Designing a nanobody against a DUF2147 domain-containing protein

A surface that mixes greasy side chains, charged groups and exposed strand backbone poses a chemical problem: a binder must cover the nonpolar parts while replacing the hydrogen bonds that the polar parts make with water. Here that surface belongs to a DUF2147 domain-containing protein from Alphaproteobacteria. All structures and binding effects below are computed, and experiments would be needed to confirm them.

Target sequence: MGRVSKGIAFAVLAIGVATPAVAGDPTGNYQRKNGDKVHVWVAEDKLYCRITEGKKKDFEMCHGMSPQGEAWFGKKMKHPGMPGFMTFNGTVTHDAKSIKIKGCAMGKSMCDSEVWTKLD

Starting nanobody: QVQLVESGGGLVQPGGSLRLSCAASGSILSNYVRGWYRQAPGKQRELVAHIRPLFGTDYADSVKGRFTISRDNAKNTVYLQMNSLKPEDTAVYYCNEEENTGDTSPLTSLPAGGSWGQGTQVTVSS

Computed backbone of the complex, before any changes:
Amino acid sequence: MGRVSKGIAFAVLAIGVATPAVAGDPTGNYQRKNGDKVHVWVAEDKLYCRITEGKKKDFEMCHGMSPQGEAWFGKKMKHPGMPGFMTFNGTVTHDAKSIKIKGCAMGKSMCDSEVWTKLD
Amino acid sequence: QVQLVESGGGLVQPGGSLRLSCAASGSILSNYVRGWYRQAPGKQRELVAHIRPLFGTDYADSVKGRFTISRDNAKNTVYLQMNSLKPEDTAVYYCNEEENTGDTSPLTSLPAGGSWGQGTQVTVSS
């Protein structure tokens, strides 16, 4: 807080300073392009997500993803459009209105992404 | 920059089968969504099926259980197997390829961009 206390009296005042701003908390409800609804939440610094409405209700796509910079990273993730035996390593990024899931399989020769729009 | 060529259309009796092919050449995208669309006379072009690099396939409700989209990456070709064909399946079938940016349109919309083939006629005689 030395020089910082002069220039950074952040909008983030206080020094019981909250943890530095996490790169946004993606907690919320989202809609997939196909109409499925997905709930996203953070617990114990891990990110989770699950389909809450749709044919694949209760399908868990994010199962304890770890923070990695401004994103979240997970191994052995599953996607409802993939065969049940297949997994991928995935990254979740987000902004105020959306979440993007990106993943690759088969030595990164097969990559895909999907954007979910935040509901309310 | 990508060139898409459809083939496999034709005249078939109700209940019959056809297999459409969409071969890609030129500047082929490494991360693409490829889809089949159709347009009957006097109707809007509509999605039939599309296939994503990793996250799977989707189908219009009207064709689920009868049509199957698949791909052969070695040949840069996407297929549409059409079984149990009905007169209402009569249309020009178009292949489309668009970049998979993760910011795709809703399933019921035509893609905003991408490349289209010239189409292949499928006629199911009643």

Numbering runs sequentially along each chain, without an antibody numbering scheme. Every step alters the nanobody and is compared with the parent sequence, the best design so far. Replacements are carried forward only where stated.

Step 1. In CDR3, S105 hydrogen-bonds through its backbone to target K33. What does S105A do? Prediction: The modelled interaction stays about the same. A105 has no steady target contact, and binder F55 loses its packing on target M82. Neither the serine hydroxyl nor the bond to K33 appears essential.

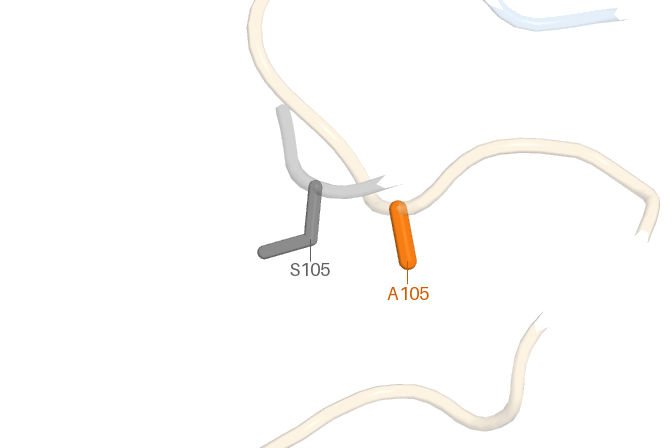
S105A, with no target residue near enough to draw; close-ups show old side chains in gray, new ones in orange and target residues in blue. The close-ups each come from a single predicted structure, whose polar contacts are dashed; some don't hold up in repeat predictions, and the text doesn't count them.

Step 2. G56 in CDR2 only grazes target G81. How does G56Q fare? Prediction: The modelled interaction gets weaker. No reliable pose emerges, so new contacts cannot be assigned. A side chain may crowd the target loop, or CDR2 may need a backbone shape that glycine adopts easily.

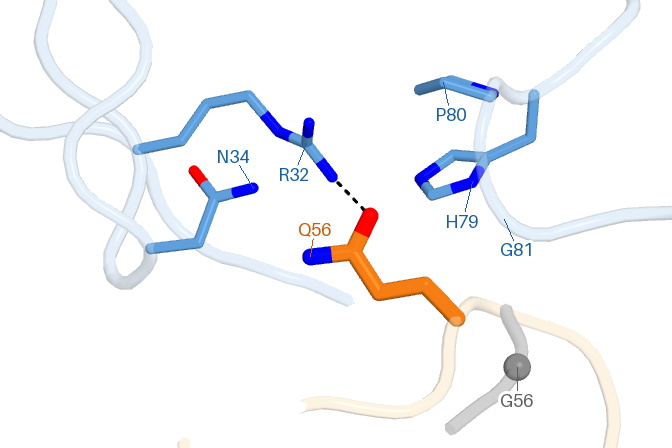
G56Q near target H79, P80 and G81.

Step 3. F55 in CDR2 rests against target H79, M82, F88, D112, S113 and E114, and its backbone bonds to D112. G102 in CDR3 makes backbone hydrogen bonds to target S113 and V115. What follows from F55S+G102L? Prediction: A much weaker modelled interaction results. The pose is uncertain. Serine probably leaves the ring's space unfilled, while leucine may obstruct the backbone's approach; their effects cannot be separated here.

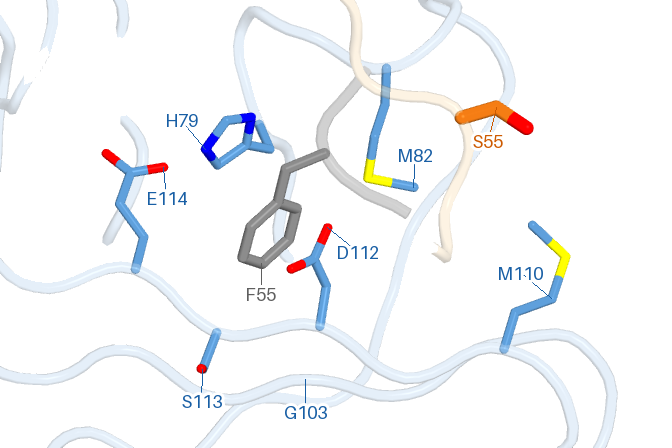
F55S laid onto the parent's pose, with target H79, M82 and D112.

Step 4. L54 in CDR2 nestles among target M82, C104, A105, M110 and D112, with a backbone bond to D112. What is the effect of L54F? Prediction: It weakens the modelled interaction. No dependable pose is found. Both residues are hydrophobic, so the likely problem is shape: a broad, rigid ring may not fit where branched leucine does.

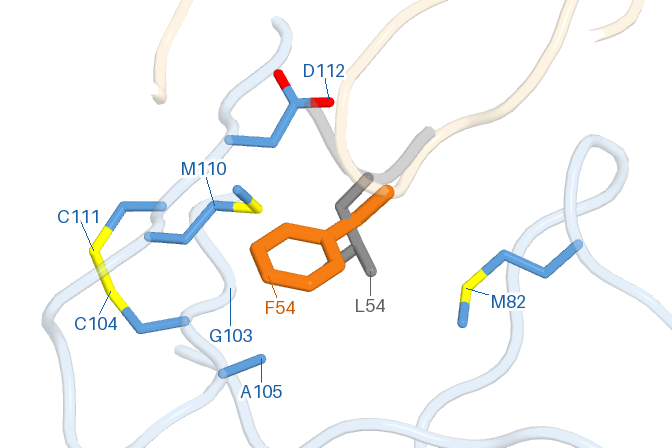
L54F among target M82, C104, A105 and M110.

Step 5. R52 in CDR2 packs and forms a salt bridge with target D112, and bonds to the target S113 backbone. Binder S105 has its backbone bond to target K33. How does R52Y+S105D compare? Prediction: The modelled interaction is weaker. Its geometry is unresolved. Removing a positive charge and adding a negative one may be unfavorable near target D112 and E114, but neither replacement can be blamed individually.

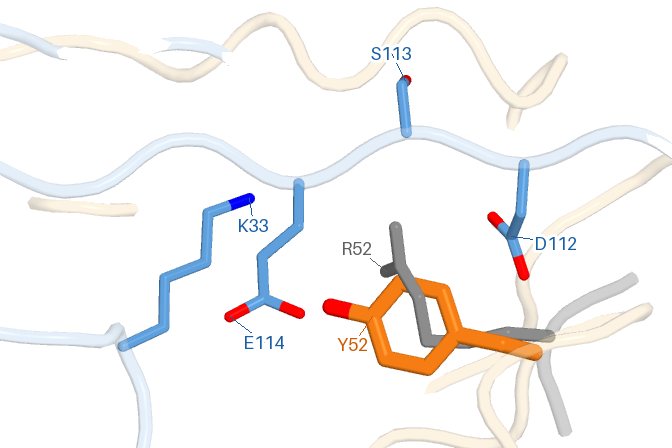
R52Y near target D112, S113 and E114.

Step 6. D103 in CDR3 just brushes target V115, and nearby binder S105 bonds to target K33. What happens with D103E+S105G? Prediction: The modelled interaction gets stronger, and this pair enters the parent sequence. E103 now packs against V115, while G105 only skims K33. Glutamate's extra methylene plausibly supplies the reach, though glycine may also help the loop settle.

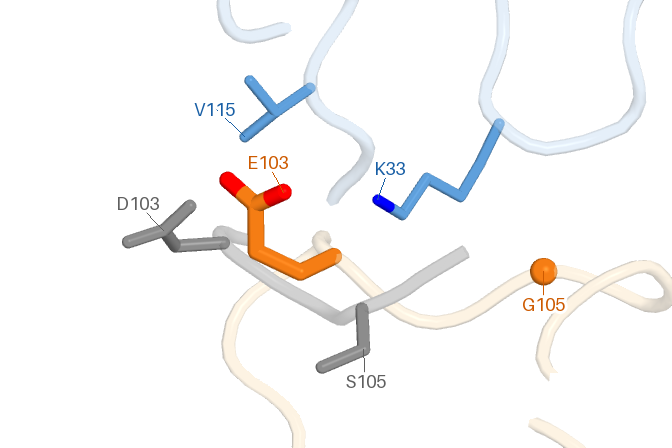
D103E+S105G with target K33 and V115.

Step 7. P53 in CDR2 leans on target D112, and L107 in CDR3 lightly touches target K33. Where does P53T+L107V lead? Prediction: It leads to a weaker modelled interaction. T53 only grazes target M110, C111 and D112. V107 packs on target N34 and binder N100 gains a bond to the target S113 backbone, but binder E103 loses its packing on target V115. The lost packing may outweigh the gains.

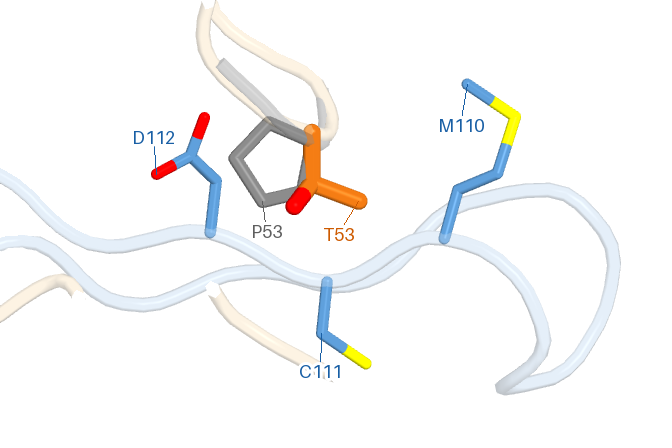
P53T beside target M110, C111 and D112.

Step 8. Binder G56 and G105 make only glancing contact with target G81 and K33, respectively. How does G56Y+G105W perform? Prediction: The modelled interaction becomes much weaker. No convincing pose remains. Large rings replacing glycines could cause crowding or reshape both loops, and step 2 already suggests that position 56 is sensitive.

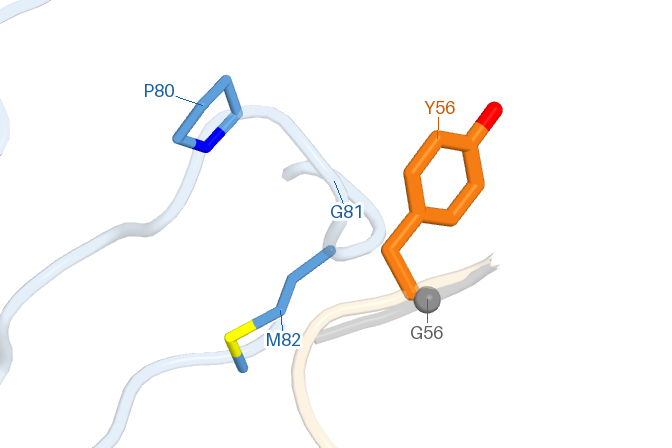
G56Y near target P80, G81 and M82.

Step 9. Binder P53 lies against target D112, while binder G56 sits at the edge of target G81. What comes of P53R+G56R? Prediction: The pair greatly weakens the modelled interaction. The binder cannot be placed reliably. Although arginine could in principle pair with D112, these long, charged side chains probably fit poorly beside the hydrophobic tip of CDR2.

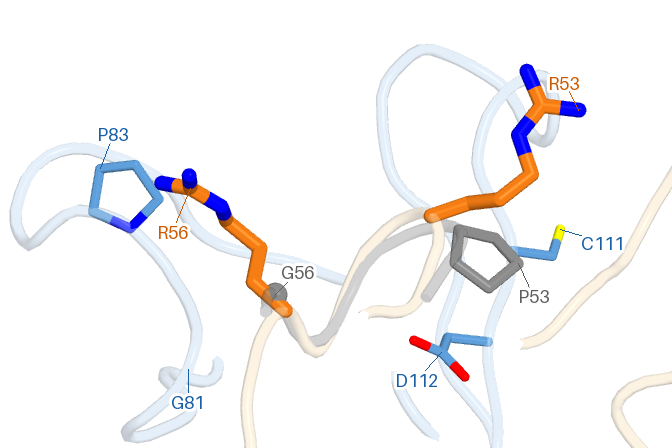
P53R+G56R near target G81, P83, C111 and D112.

Step 10. G105 and L107 in CDR3 each brush target K33. What does G105N+L107F change? Prediction: The strength of the modelled interaction is essentially unchanged. N105 still grazes K33, and F107 finds no lasting contact. These positions seem peripheral, and an aromatic ring offers little without a surface to cover.

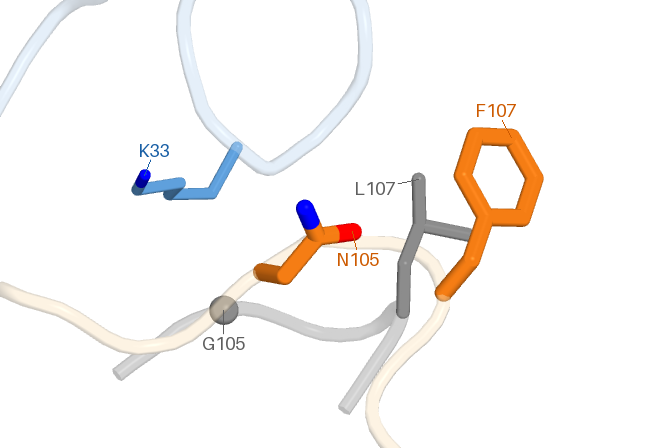
G105N+L107F near target K33, with the parent laid onto the new pose.

Step 11. N31 in CDR1 lightly contacts target C111, while binder F55 occupies its site by target H79, M82 and F88. What results from N31F+F55Y? Prediction: The modelled interaction weakens sharply. There is no trustworthy pose. Tyrosine's hydroxyl may be hard to accommodate in the ring's site, but the bulk added at position 31 could also be responsible.

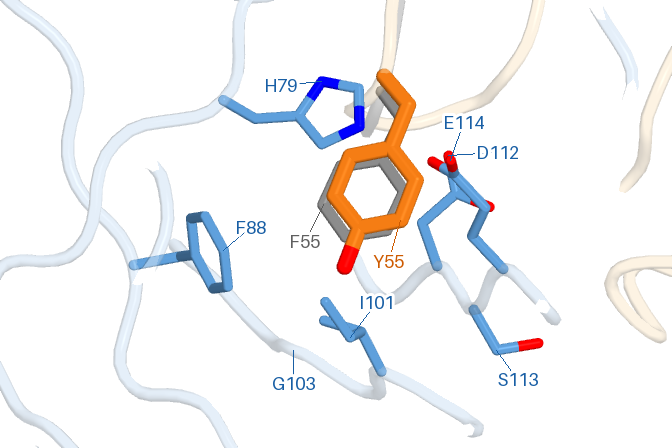
F55Y among target H79, F88, I101 and G103.

Step 12. Binder P53 packs against target D112, whereas E98 in CDR3 has no steady target contact. How does P53I+E98V turn out? Prediction: A stronger modelled interaction results, and both replacements join the parent sequence. I53 packs on target M110 and C111, while V98 remains out of steady contact. Binder R52 loses its salt bridge to D112 and its bond to target S113. Isoleucine's nonpolar packing may more than compensate, although V98 could contribute indirectly.

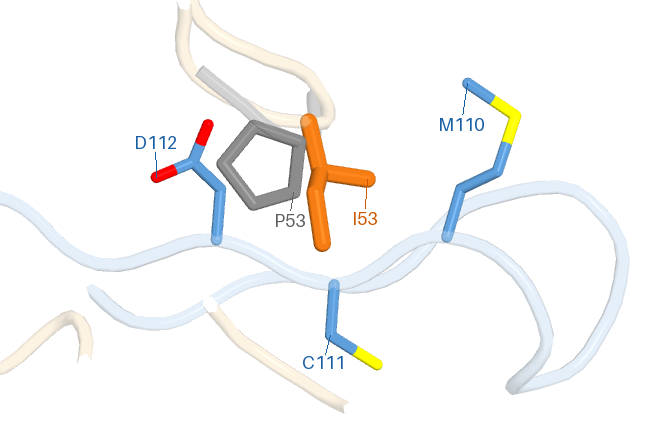
P53I beside target M110, C111 and D112.

Step 13. Binder F55 spans the patch from target H79 to E114, and binder G102 pairs backbone to backbone with target V115. What does F55N+G102S do? Prediction: The modelled interaction gets much weaker. No pose is well supported. As in step 3, the pair removes both an aromatic ring and a glycine, so lost packing, a disturbed backbone or both could explain it.

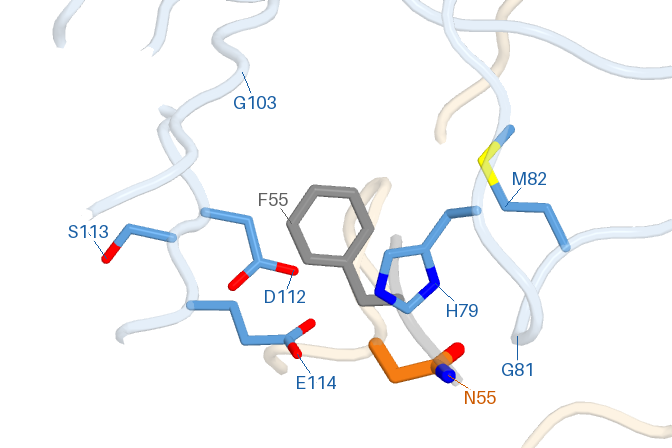
F55N near target H79, M82 and D112.

Step 14. Binder G102 shares a backbone hydrogen bond with target V115. What is the effect of G102Q alone? Prediction: It makes the modelled interaction far weaker. Q102 packs on target K100, and the bond to V115 disappears. Binder E103 loses both its V115 packing and a salt bridge it makes to target K33 in the current parent, and binder P106 leaves target N34. Binder R52 regains its polar contacts and binder T104 meets V115, apparently without compensating. A side chain here seems to push CDR3 out of position.

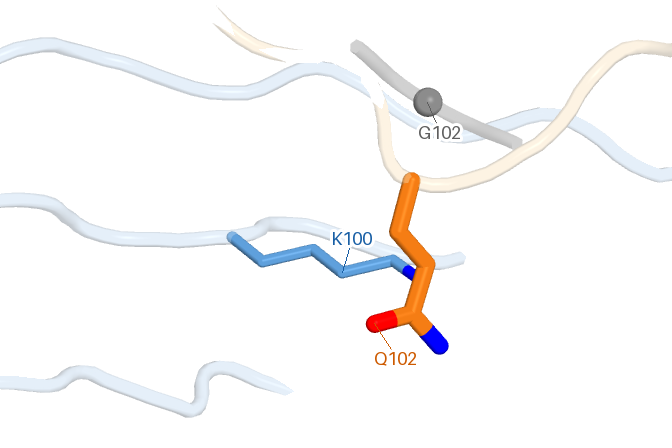
G102Q by target K100, with the parent laid onto the new pose.

Step 15. Binder N31 grazes target C111 and D112, while binder E103 bridges to target K33 and packs on target V115. How does N31D+E103D fare? Prediction: The modelled interaction weakens. D31 puts a negative charge close to D112, and the shorter D103 keeps the salt bridge but loses the V115 packing. Repulsion and reduced reach are both plausible causes, even though binder R52 recovers its bonds to D112 and target S113.

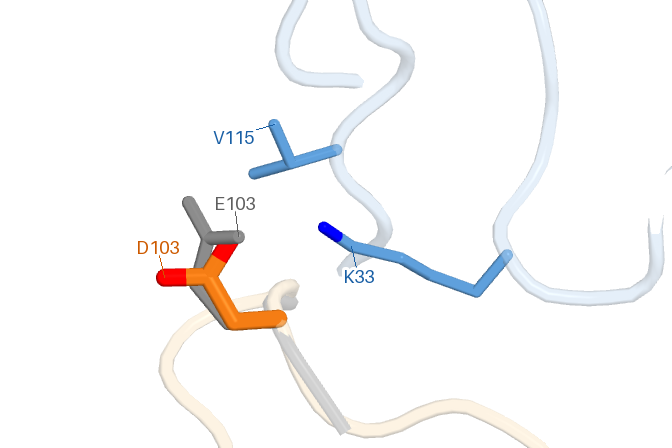
E103D with target K33 and V115.

Step 16. Binder R52 now simply packs on target D112, and binder G102 bonds to the target V115 backbone. What follows from R52M+G102A? Prediction: The modelled interaction is much weaker. The pose becomes unreliable. Given step 14, even a methyl group at position 102 may be too much, though the loss of arginine could matter too.

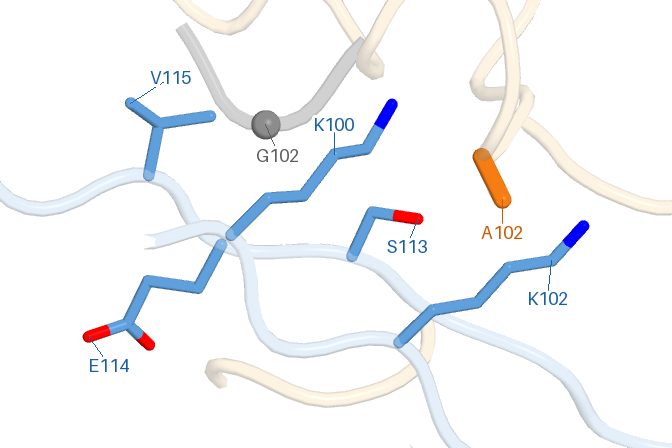
G102A laid onto the parent's pose, near target K100, S113 and V115.

Step 17. S30 in CDR1 makes no steady target contact. What happens with S30N? Prediction: The modelled interaction gets stronger, and the replacement is kept. N30 bonds to the backbone of target K108, packs on target C111 and pairs with the C111 backbone. Neighboring binder N31 now packs on C111 and target D112 and bonds to target S113. The longer amide side chain probably anchors CDR1 along the strand.

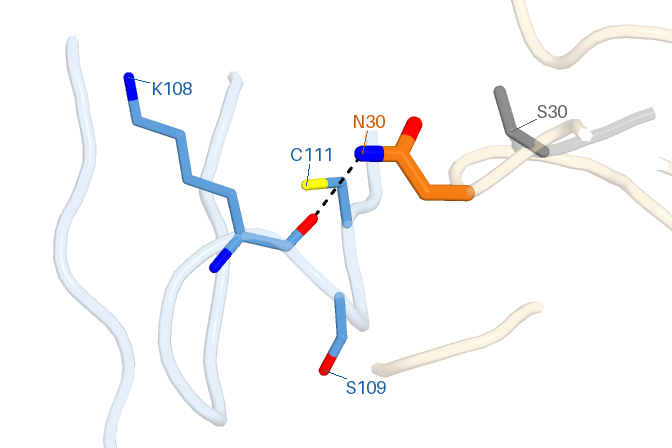
S30N near target K108, S109 and C111.

The best design overall is S30N+P53I+E98V+D103E+S105G. Its modelled interaction is much stronger than the starting nanobody's, and its interface is predicted with confidence.

Final nanobody: QVQLVESGGGLVQPGGSLRLSCAASGSILNNYVRGWYRQAPGKQRELVAHIRILFGTDYADSVKGRFTISRDNAKNTVYLQMNSLKPEDTAVYYCNEVENTGETGPLTSLPAGGSWGQGTQVTVSS

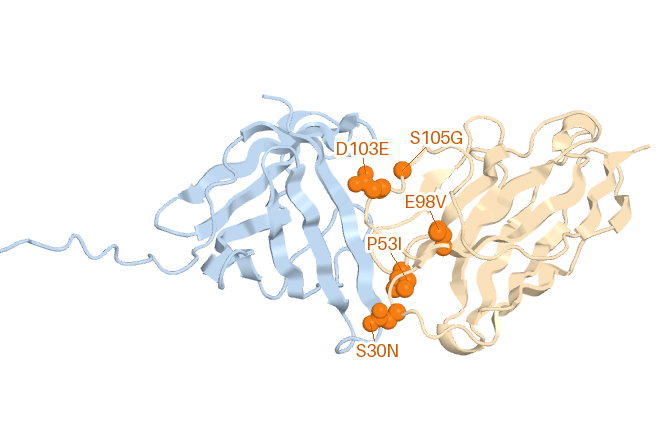
The final complex, with the target pale blue, the binder pale orange and side chains that differ from the start as orange spheres.

For this target, the predictions favor a hydrophobic CDR2 tip flanked by hydrogen bonds along the strand from target M110 to V115. Binder I53 covers target M110, L54 fits among target M82, C104 and A105, and F55 lies against target H79 and F88. The backbones of these binder residues bond to target D112, as does binder N100. Leucine is preferred over phenylalanine at position 54. Every variant lacking F55 has much weaker predicted binding, although each also carries a second replacement.

On either side, the predictions favor asparagines at binder positions 30 and 31, glycine at 102 for a close backbone approach, and glutamate at 103 to reach both target K33 and V115. Binder positions 105 and 107 tolerate some variation, and the R52 salt bridge appears dispensable, though no variant supports replacing the arginine itself. The models argue against side chains at glycines 56 and 102 and, less conclusively, against a negative charge near target D112.